# Editing an antibody Fv against FAD synthase

The target was bacterial FAD synthase: MPKRILTFGAFDPLHDGHRDLFAQARALGDQLHVVVARDSMIAAVKGHKASTKELDRLRAVVADPHVTTAQLGDELPEEYALLRSLYFDVLAAGYDQKPNDAGMREVLAEADQTAEVVRLRAYKPDVYKSSLLK

The starting Fv, numbered sequentially along each chain, was: VH: QVQLQQPGTDLVKPGASVKLSCKASGYTFTDHSMHWVKQRPGQGLEWIGNIIPLSGKTNQNEKFKNKATLTVDKSSSTAYMHLSSLTSEDSAVYYCAINQNGIAYWGQGTTLTVSS VL: DIVMTQSQKFMSTSVGDRVSVTCKASQNVNNVLAWYQQKPGQSPKALIYSAYNRLSGVPDRFTGSGSGTDFTLTISDVQSEDLTEYFCEQNLSKHKTFGGGTKLEIK

Predicted complex (target, then binder):
Amino acid sequence: MPKRILTFGAFDPLHDGHRDLFAQARALGDQLHVVVARDSMIAAVKGHKASTKELDRLRAVVADPHVTTAQLGDELPEEYALLRSLYFDVLAAGYDQKPNDAGMREVLAEADQTAEVVRLRAYKPDVYKSSLLK
Amino acid sequence: QVQLQQPGTDLVKPGASVKLSCKASGYTFTDHSMHWVKQRPGQGLEWIGNIIPLSGKTNQNEKFKNKATLTVDKSSSTAYMHLSSLTSEDSAVYYCAINQNGIAYWGQGTTLTVSS
Amino acid sequence: DIVMTQSQKFMSTSVGDRVSVTCKASQNVNNVLAWYQQKPGQSPKALIYSAYNRLSGVPDRFTGSGSGTDFTLTISDVQSEDLTEYFCEQNLSKHKTFGGGTKLEIK
């Protein structure tokens, strides 16, 4: 069976730091599936509107050559309905993406999933930190 | 080999409390939620709730909110369910289970009888 | 809550027959549905996960089909050991729910 890699994020907006993370994630396996946070999820978690609409963010992610498939995520936090429905071998997280690795394993347990958690390396972190671009 | 060991039976009086155990082996205990399920004779299965062993966080069926309390002991790889204020409606088989990517592994179940 | 309905509590069949057990969800559960077999005095045994994926060691006469709200477990070439109870479970939501069960009996 092909090795499937899952990653997720807001990608608001998508930038070259994200594209580098997609390249790293894709290199871990055969297929990369990306979950793009909905506008409702960003508002609920961060307390502010996304700067780019979710369908535009999804379109940008799908266009990346390292992305095999992509979709929008759940509407609200802690539902994990989508995560429960997915098949994947590896959960790939950006170097500064929250939660930490123990928190990622907790999310997987909440969703009744078992996958390897891999923390990806930084790409030009002084330029492409998500906190610097907001 | 996943194994979930539960005591086979327990007989208790109405109004008492009981603490049911589920000892896990054959996998990394902290990687999987522990689920609890009630089965009454002639009445299907009811999900009671789960506990995430790493954090102790629980999710519970609202019906059992004031009936069941879920805990874990990570050092012994054992999950517990405390049932309070027992009535005859609590007489059932109680299972613990883990779900591993859609595949459930069940304990043998504890038959609880609440009788005067 | 997502209600899971198995409309037939009992079904009569004979060894060698083909039988289908149905399960209906009150709302879309995608393919996140499991089928279990339970013999008297035993814990449930998983047969099918994700609607159509057979677990290792489950005979290939058991097949699952359907998605969304309508699901079927089909047993081809029924054997005497198959004359027991079957139920479905949705795992899409945090609050897991189960069908009421269908008992297969000798005709």

Every structure and outcome here was predicted computationally, and none was checked by experiment.

## CDR-H1, CDR-H2 and the target helix around A109

The first design changed S to A at VH position 33. This variant was a keeper, predicted to bind better than the starting Fv. The serine had hydrogen-bonded to the backbone of target A109, whereas alanine only grazed target A109 and D112. VH I52 gained packing against target A109, while VH L54 lost its packing against target A102. The smaller side chain may have let the helix settle closer to VH I52. This design became the baseline, the best so far and the one on which further edits were made.

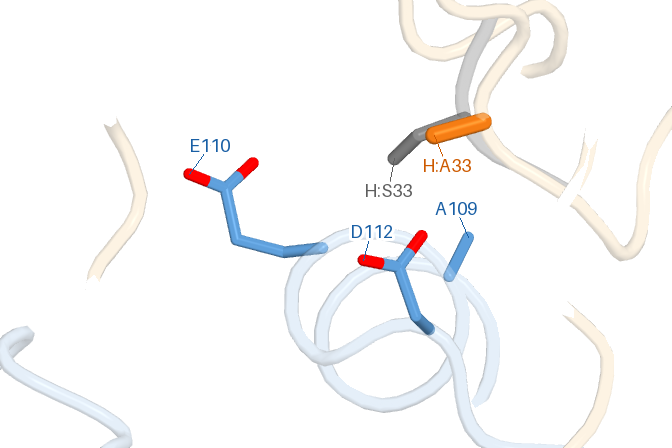
S to A at VH position 33, with the old side chain gray, the new one orange, and target A109, E110 and D112 blue. In every panel, a dashed line is a polar contact in that particular model; the text counts only contacts that most of the models share.

Next came L to I at VH position 54. It left predicted binding about the same. Leucine had brushed target A102, R105 and E106, while isoleucine, which branches nearer the backbone, packed against E106. The closer contact brought no evident benefit, so the baseline kept leucine.

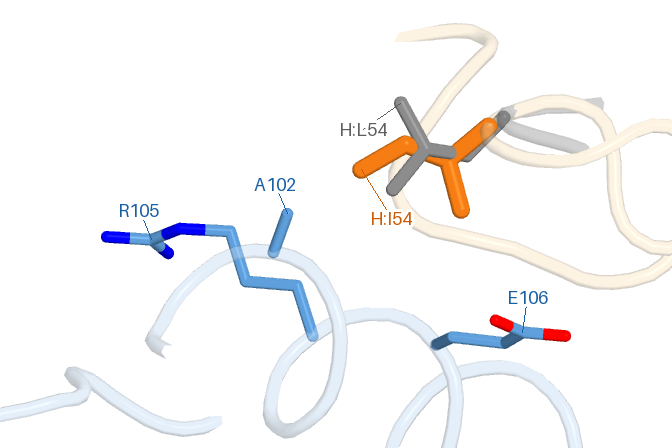
L to I at VH position 54, with target A102, R105 and E106.

## Around target E110 and D112

Under Q to T at VH position 100, V to W at VL position 32 and K to E at VL position 96, predicted affinity fell sharply. The complex could not be modelled reliably, so only the old contacts offered clues. VH Q100 had lightly touched target D112 and T114, and VL V32 had rested against target S85. VL K96, although near the positive target R84, had formed a salt bridge with target D112. Glutamate might have repelled that aspartate, or tryptophan might have been too bulky, but the effects could not be separated. All three edits were discarded.

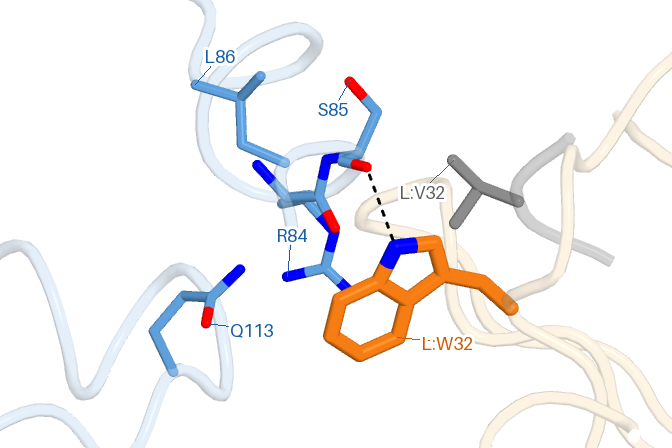
V to W at VL position 32, with target R84, S85, L86 and Q113.

When the binder underwent A to F at VH position 33, L to F at VH position 54 and K to N at VL position 94, its complex was predicted to form far less readily. No dependable binding arrangement emerged. Both phenylalanines replaced residues that had only skimmed the target helix, so crowding was plausible. Neutral asparagine also could not reproduce the salt bridge from VL K94 to target E110. Any of these changes could have contributed, and none was kept.

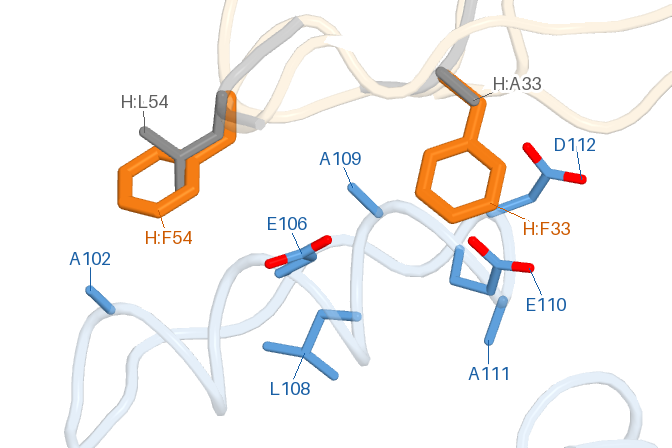
A to F at VH position 33 and L to F at VH position 54, laid onto the earlier pose, with target A102, E106, A109 and D112.

The next design changed only H to N at VH position 35. Judged against the baseline, its predicted hold was far looser. Histidine had hydrogen-bonded to target D112, and with asparagine the Fv could not be placed on the target with confidence. Asparagine can also donate a hydrogen bond, but it is shorter and perhaps could not reach. Histidine stayed.

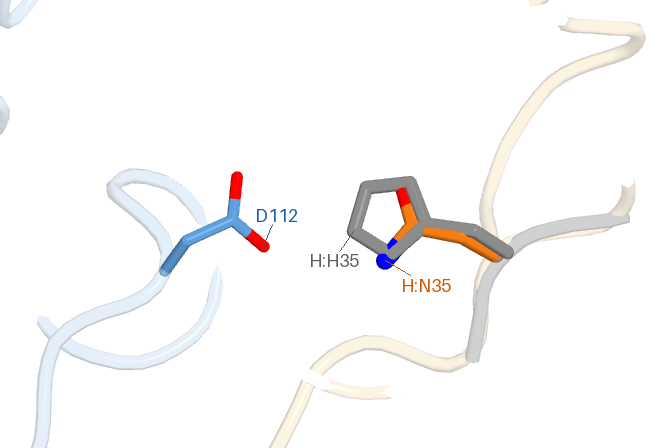
H to N at VH position 35, with target D112.

The variant with N to W at VH position 99 was expected to bind about as well as the baseline. Both side chains packed against target D112. Elsewhere, VH L54 gained packing against target R105 and E106, as did VL N91 against target R84, but VH N101 lost its packing and hydrogen bond with target T114. The large ring apparently fitted, with gains and losses roughly cancelling, and the baseline was unchanged.

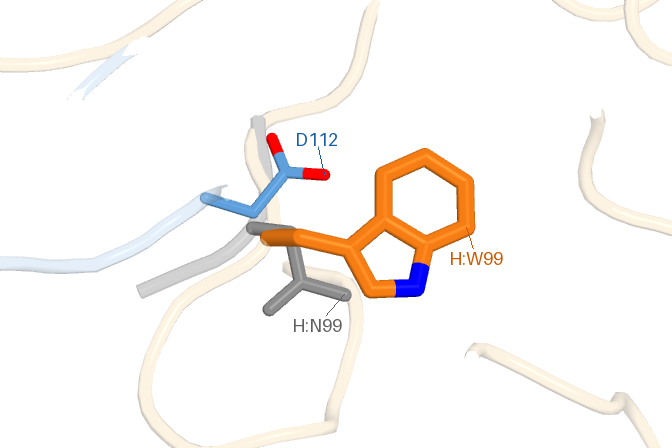
N to W at VH position 99, with target D112.

## The VL loops near target R84 and S85

The variant with S to T at VL position 93 brought no real gain or loss in predicted binding. Serine had just reached target R84, and threonine made similarly faint contact with target E79 and R84. The extra methyl group seemed to have little to do, and the edit was not adopted.

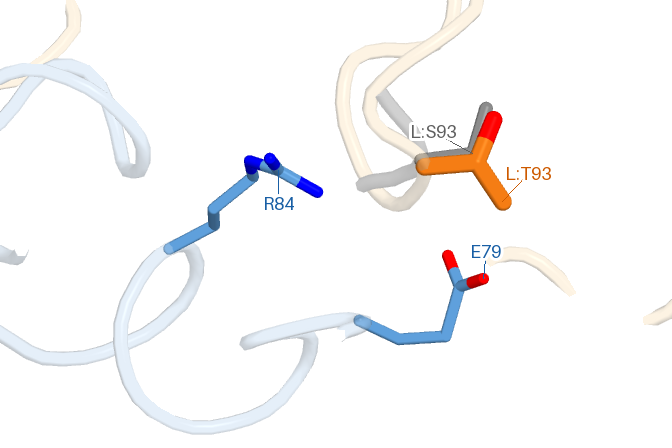
S to T at VL position 93, with target E79 and R84.

Then came N to K at VL position 30. It helped predicted binding. Asparagine had grazed target S85, and lysine grazed target L82 as well, too small a difference to explain the gain. Added positive charge may have suited this largely acidic site, although the lysine formed no salt bridge in this model. VL K30 joined VH A33 in the baseline.

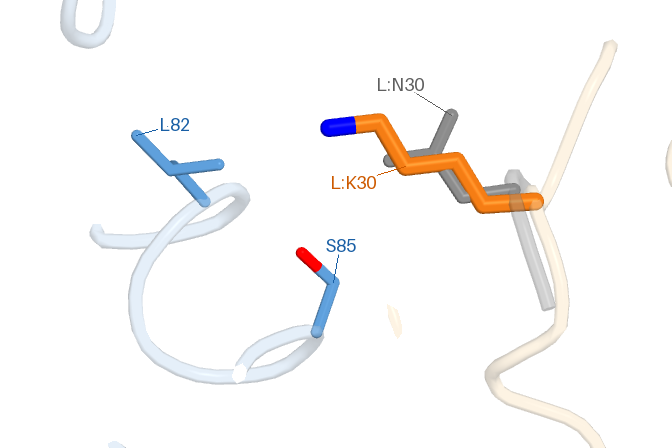
N to K at VL position 30, with target L82 and S85.

## CDR-H2 and CDR-L3

Under L to Y at VH position 54, L to Y at VL position 92 and S to P at VL position 93, modelled affinity went down. VH Y54 packed against target A102, which leucine had only brushed, and VL Y92 preserved the packing against target A81. The Fv shifted, and the backbone hydrogen bond from VL position 92 to target R84 gave way to bonds from VL P93 and N91. VL N91 also bonded to target D112. Meanwhile, VH N101 lost its backbone bond to target D112 and its packing against target Q113 and T114. Those losses may have outweighed the new contacts, though no single edit could be blamed. The baseline stood.

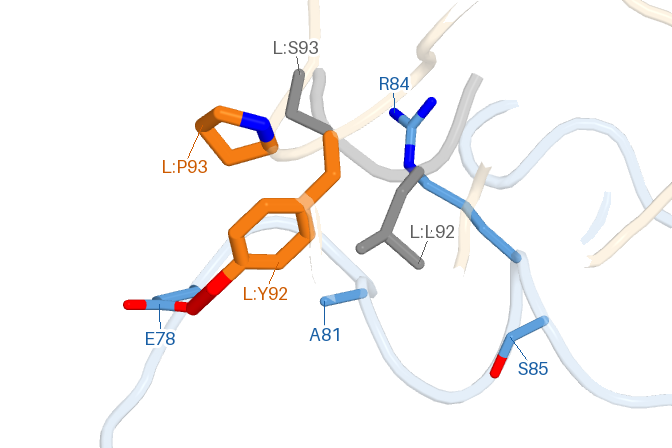
L to Y at VL position 92 and S to P at VL position 93, with target E78, A81, R84 and S85.

When the binder took on I to Y at VH position 52, N to F at VH position 99 and S to I at VL position 93, the complex was expected to form much less readily. VH Y52 kept isoleucine's packing against target A109 and E110, but not E106. VH F99 still lay against target D112, and VL I93 still only skimmed target R84. The Fv moved, gaining a salt bridge from VL K30 to target D74 but losing the hydrogen bond from VH N59 to target E110. VH N101 exchanged its backbone bond to target D112 for one to target Q113. Since VH position 99 and VL position 93 had tolerated other edits, suspicion fell on the tyrosine, but it was never tested alone. The design was set aside.

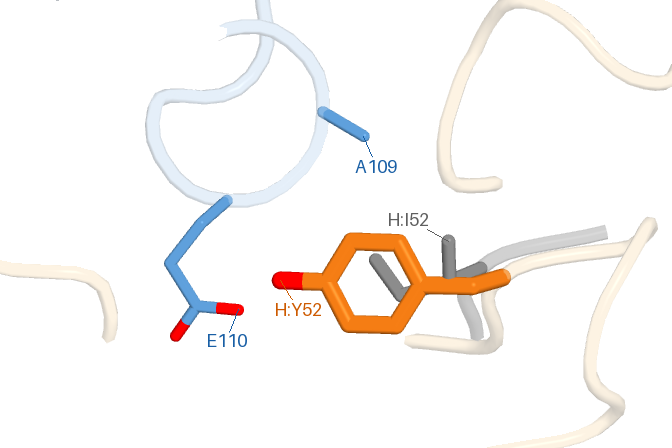
I to Y at VH position 52, with the old binder laid onto the new pose beside target A109 and E110.

Another design changed N to E at VL position 91. Compared with the baseline, its computed hold was looser. Glutamate might have been expected to pair with target R84, but like asparagine it made only marginal contact. The contacts did not explain the decline, and the edit was dropped.

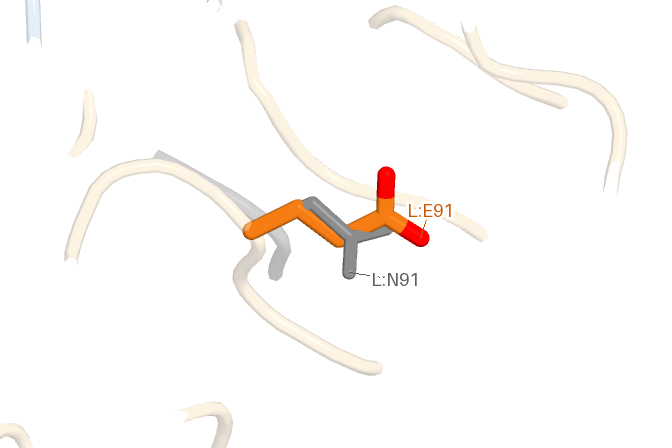
N to E at VL position 91, with no target residue close enough to be drawn.

## CDR-H3 and the target loops

The variant with N to L at VH position 101 was predicted to bind less tightly than the baseline. Asparagine had packed against target Q113 and T114, bonding through its backbone to that of target D112 and through its side chain to the backbone of T114. Leucine retained only a light touch on target T114, although VL V32 gained packing against target R84. Leucine is similar in size but lacks the polar amide, which probably helped seat the loop. Asparagine remained.

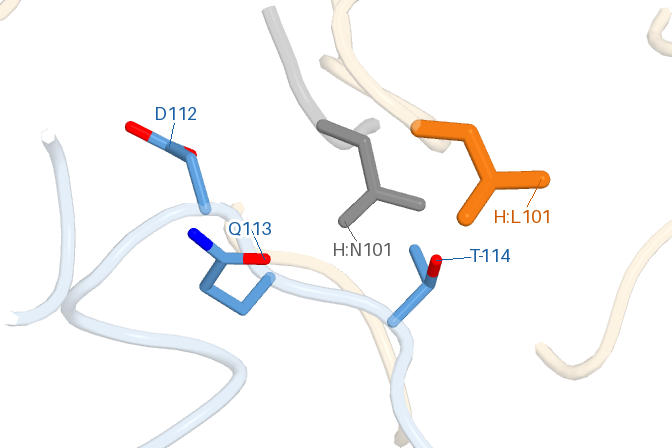
N to L at VH position 101, with target D112, Q113 and T114.

The variant combining K to H at VH position 57, N to H at VH position 101 and V to A at VL position 32 was one to drop, predicted to bind far worse. In a shifted pose, the salt bridge from VH position 57 to target E110 became a hydrogen bond, and VL A32 scarcely reached target S85, where valine had packed. VH H101 hydrogen-bonded to target T114 but gave up target D112 and Q113. VH N99 also lost its packing against target D112, and VL K94 its bond to the backbone of target E78. The damage appeared widespread and could not be assigned to one edit.

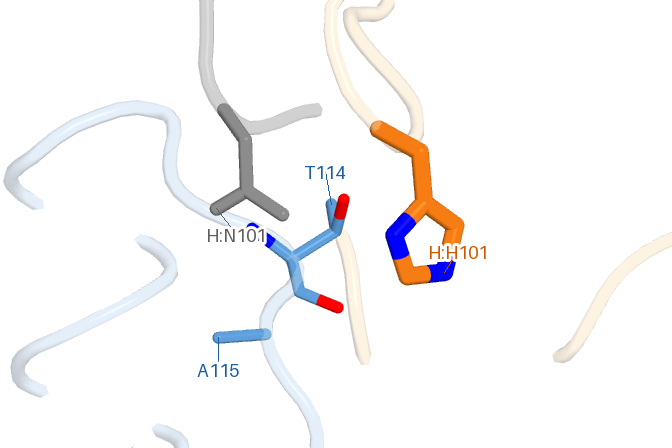
N to H at VH position 101, with the old binder laid onto the new pose beside target T114 and A115.

Next was N to F at VH position 101. It hurt predicted binding. The ring packed against target Y87 and T114, but asparagine's hydrogen bonds disappeared, as did the bond from VL K94 to the backbone of target E78. As with leucine, a nonpolar side chain seemed a poor substitute here, and the edit was rejected.

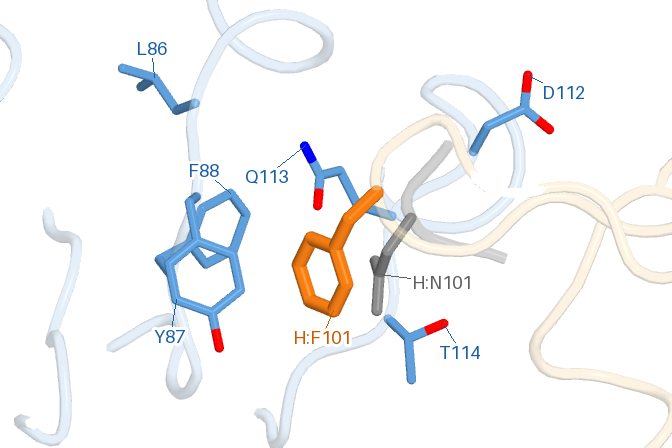
N to F at VH position 101, with target Y87, D112, Q113 and T114.

Under Q to Y at VH position 100, G to R at VH position 102 and N to R at VL position 91, predicted affinity went up. VH Y100 packed against target T114, which glutamine had only brushed. Where glycine had grazed target D112, VH R102 lay against target Y87, hydrogen-bonded to the backbone of target F88 and formed a salt bridge with target D89. VL R91, like its predecessor, hardly contacted target R84. VH N101 traded its earlier hydrogen bonds and its packing against target Q113 for a bond from its own backbone to target T114. The reach and charge of VH R102 plausibly suited the aromatic and acidic loop it met, but no design isolated its contribution. All three edits entered the baseline.

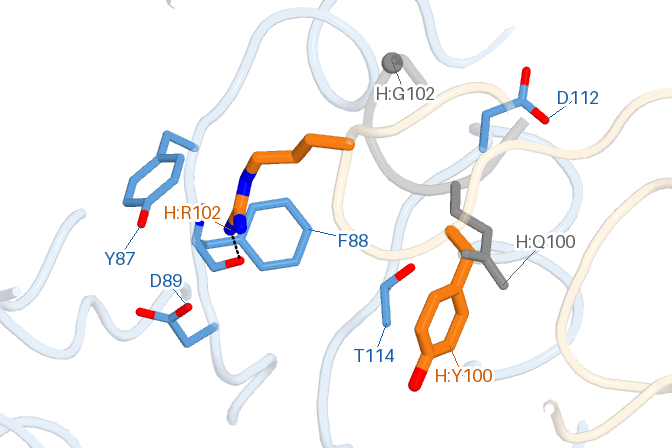
G to R at VH position 102 and Q to Y at VH position 100, with target Y87, F88, D89, D112 and T114.

## The whole interface

The best design carried VH A33, Y100 and R102 with VL K30 and R91. It had a confidently modelled interface and was predicted to bind far better than the starting Fv.

Its sequence was: VH: QVQLQQPGTDLVKPGASVKLSCKASGYTFTDHAMHWVKQRPGQGLEWIGNIIPLSGKTNQNEKFKNKATLTVDKSSSTAYMHLSSLTSEDSAVYYCAINYNRIAYWGQGTTLTVSS VL: DIVMTQSQKFMSTSVGDRVSVTCKASQNVKNVLAWYQQKPGQSPKALIYSAYNRLSGVPDRFTGSGSGTDFTLTISDVQSEDLTEYFCEQRLSKHKTFGGGTKLEIK

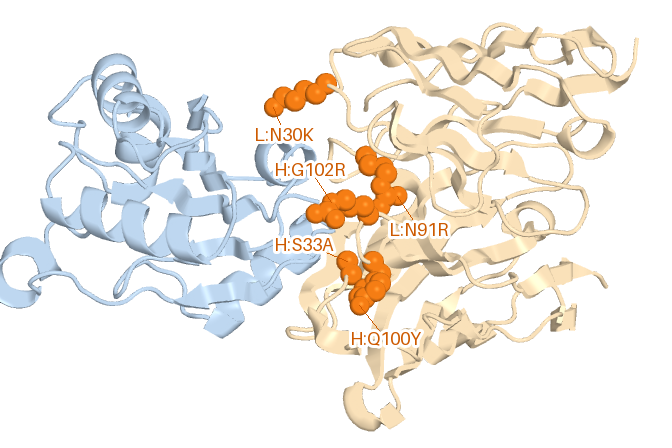
The final complex, with the target pale blue, the binder pale orange and side chains that differ from the start as orange spheres.

The predictions favored a binder that met the target's acidic residues with positive charges and hydrogen-bond donors. Target D112 paired with VH H35 and VL K96, target E110 with VH K57, VH N59 and VL K94, and target E106 with VH S55. Of these, only VH H35 was tested alone, and even asparagine could not replace it.

Along the target helix around A109, the predictions favored a small residue at VH position 33 beside the aliphatic VH I52. In CDR-H3, they favored asparagine at VH position 101 and, in combination with VL R91, an aromatic VH Y100 against target T114 and a long, basic VH R102 reaching target D89. VL V32 and L92 supplied packing against target S85 and A81, and lysine was preferred at the peripheral VL position 30.

Single edits at VH positions 54 and 99 and VL position 93 made little difference. The predictions argued against leucine or phenylalanine at VH position 101 and glutamate at VL position 91. Less certainly, because those edits came in groups, they also argued against removing the salt-bridging lysines or placing large rings at VH positions 33 and 52 or VL position 32.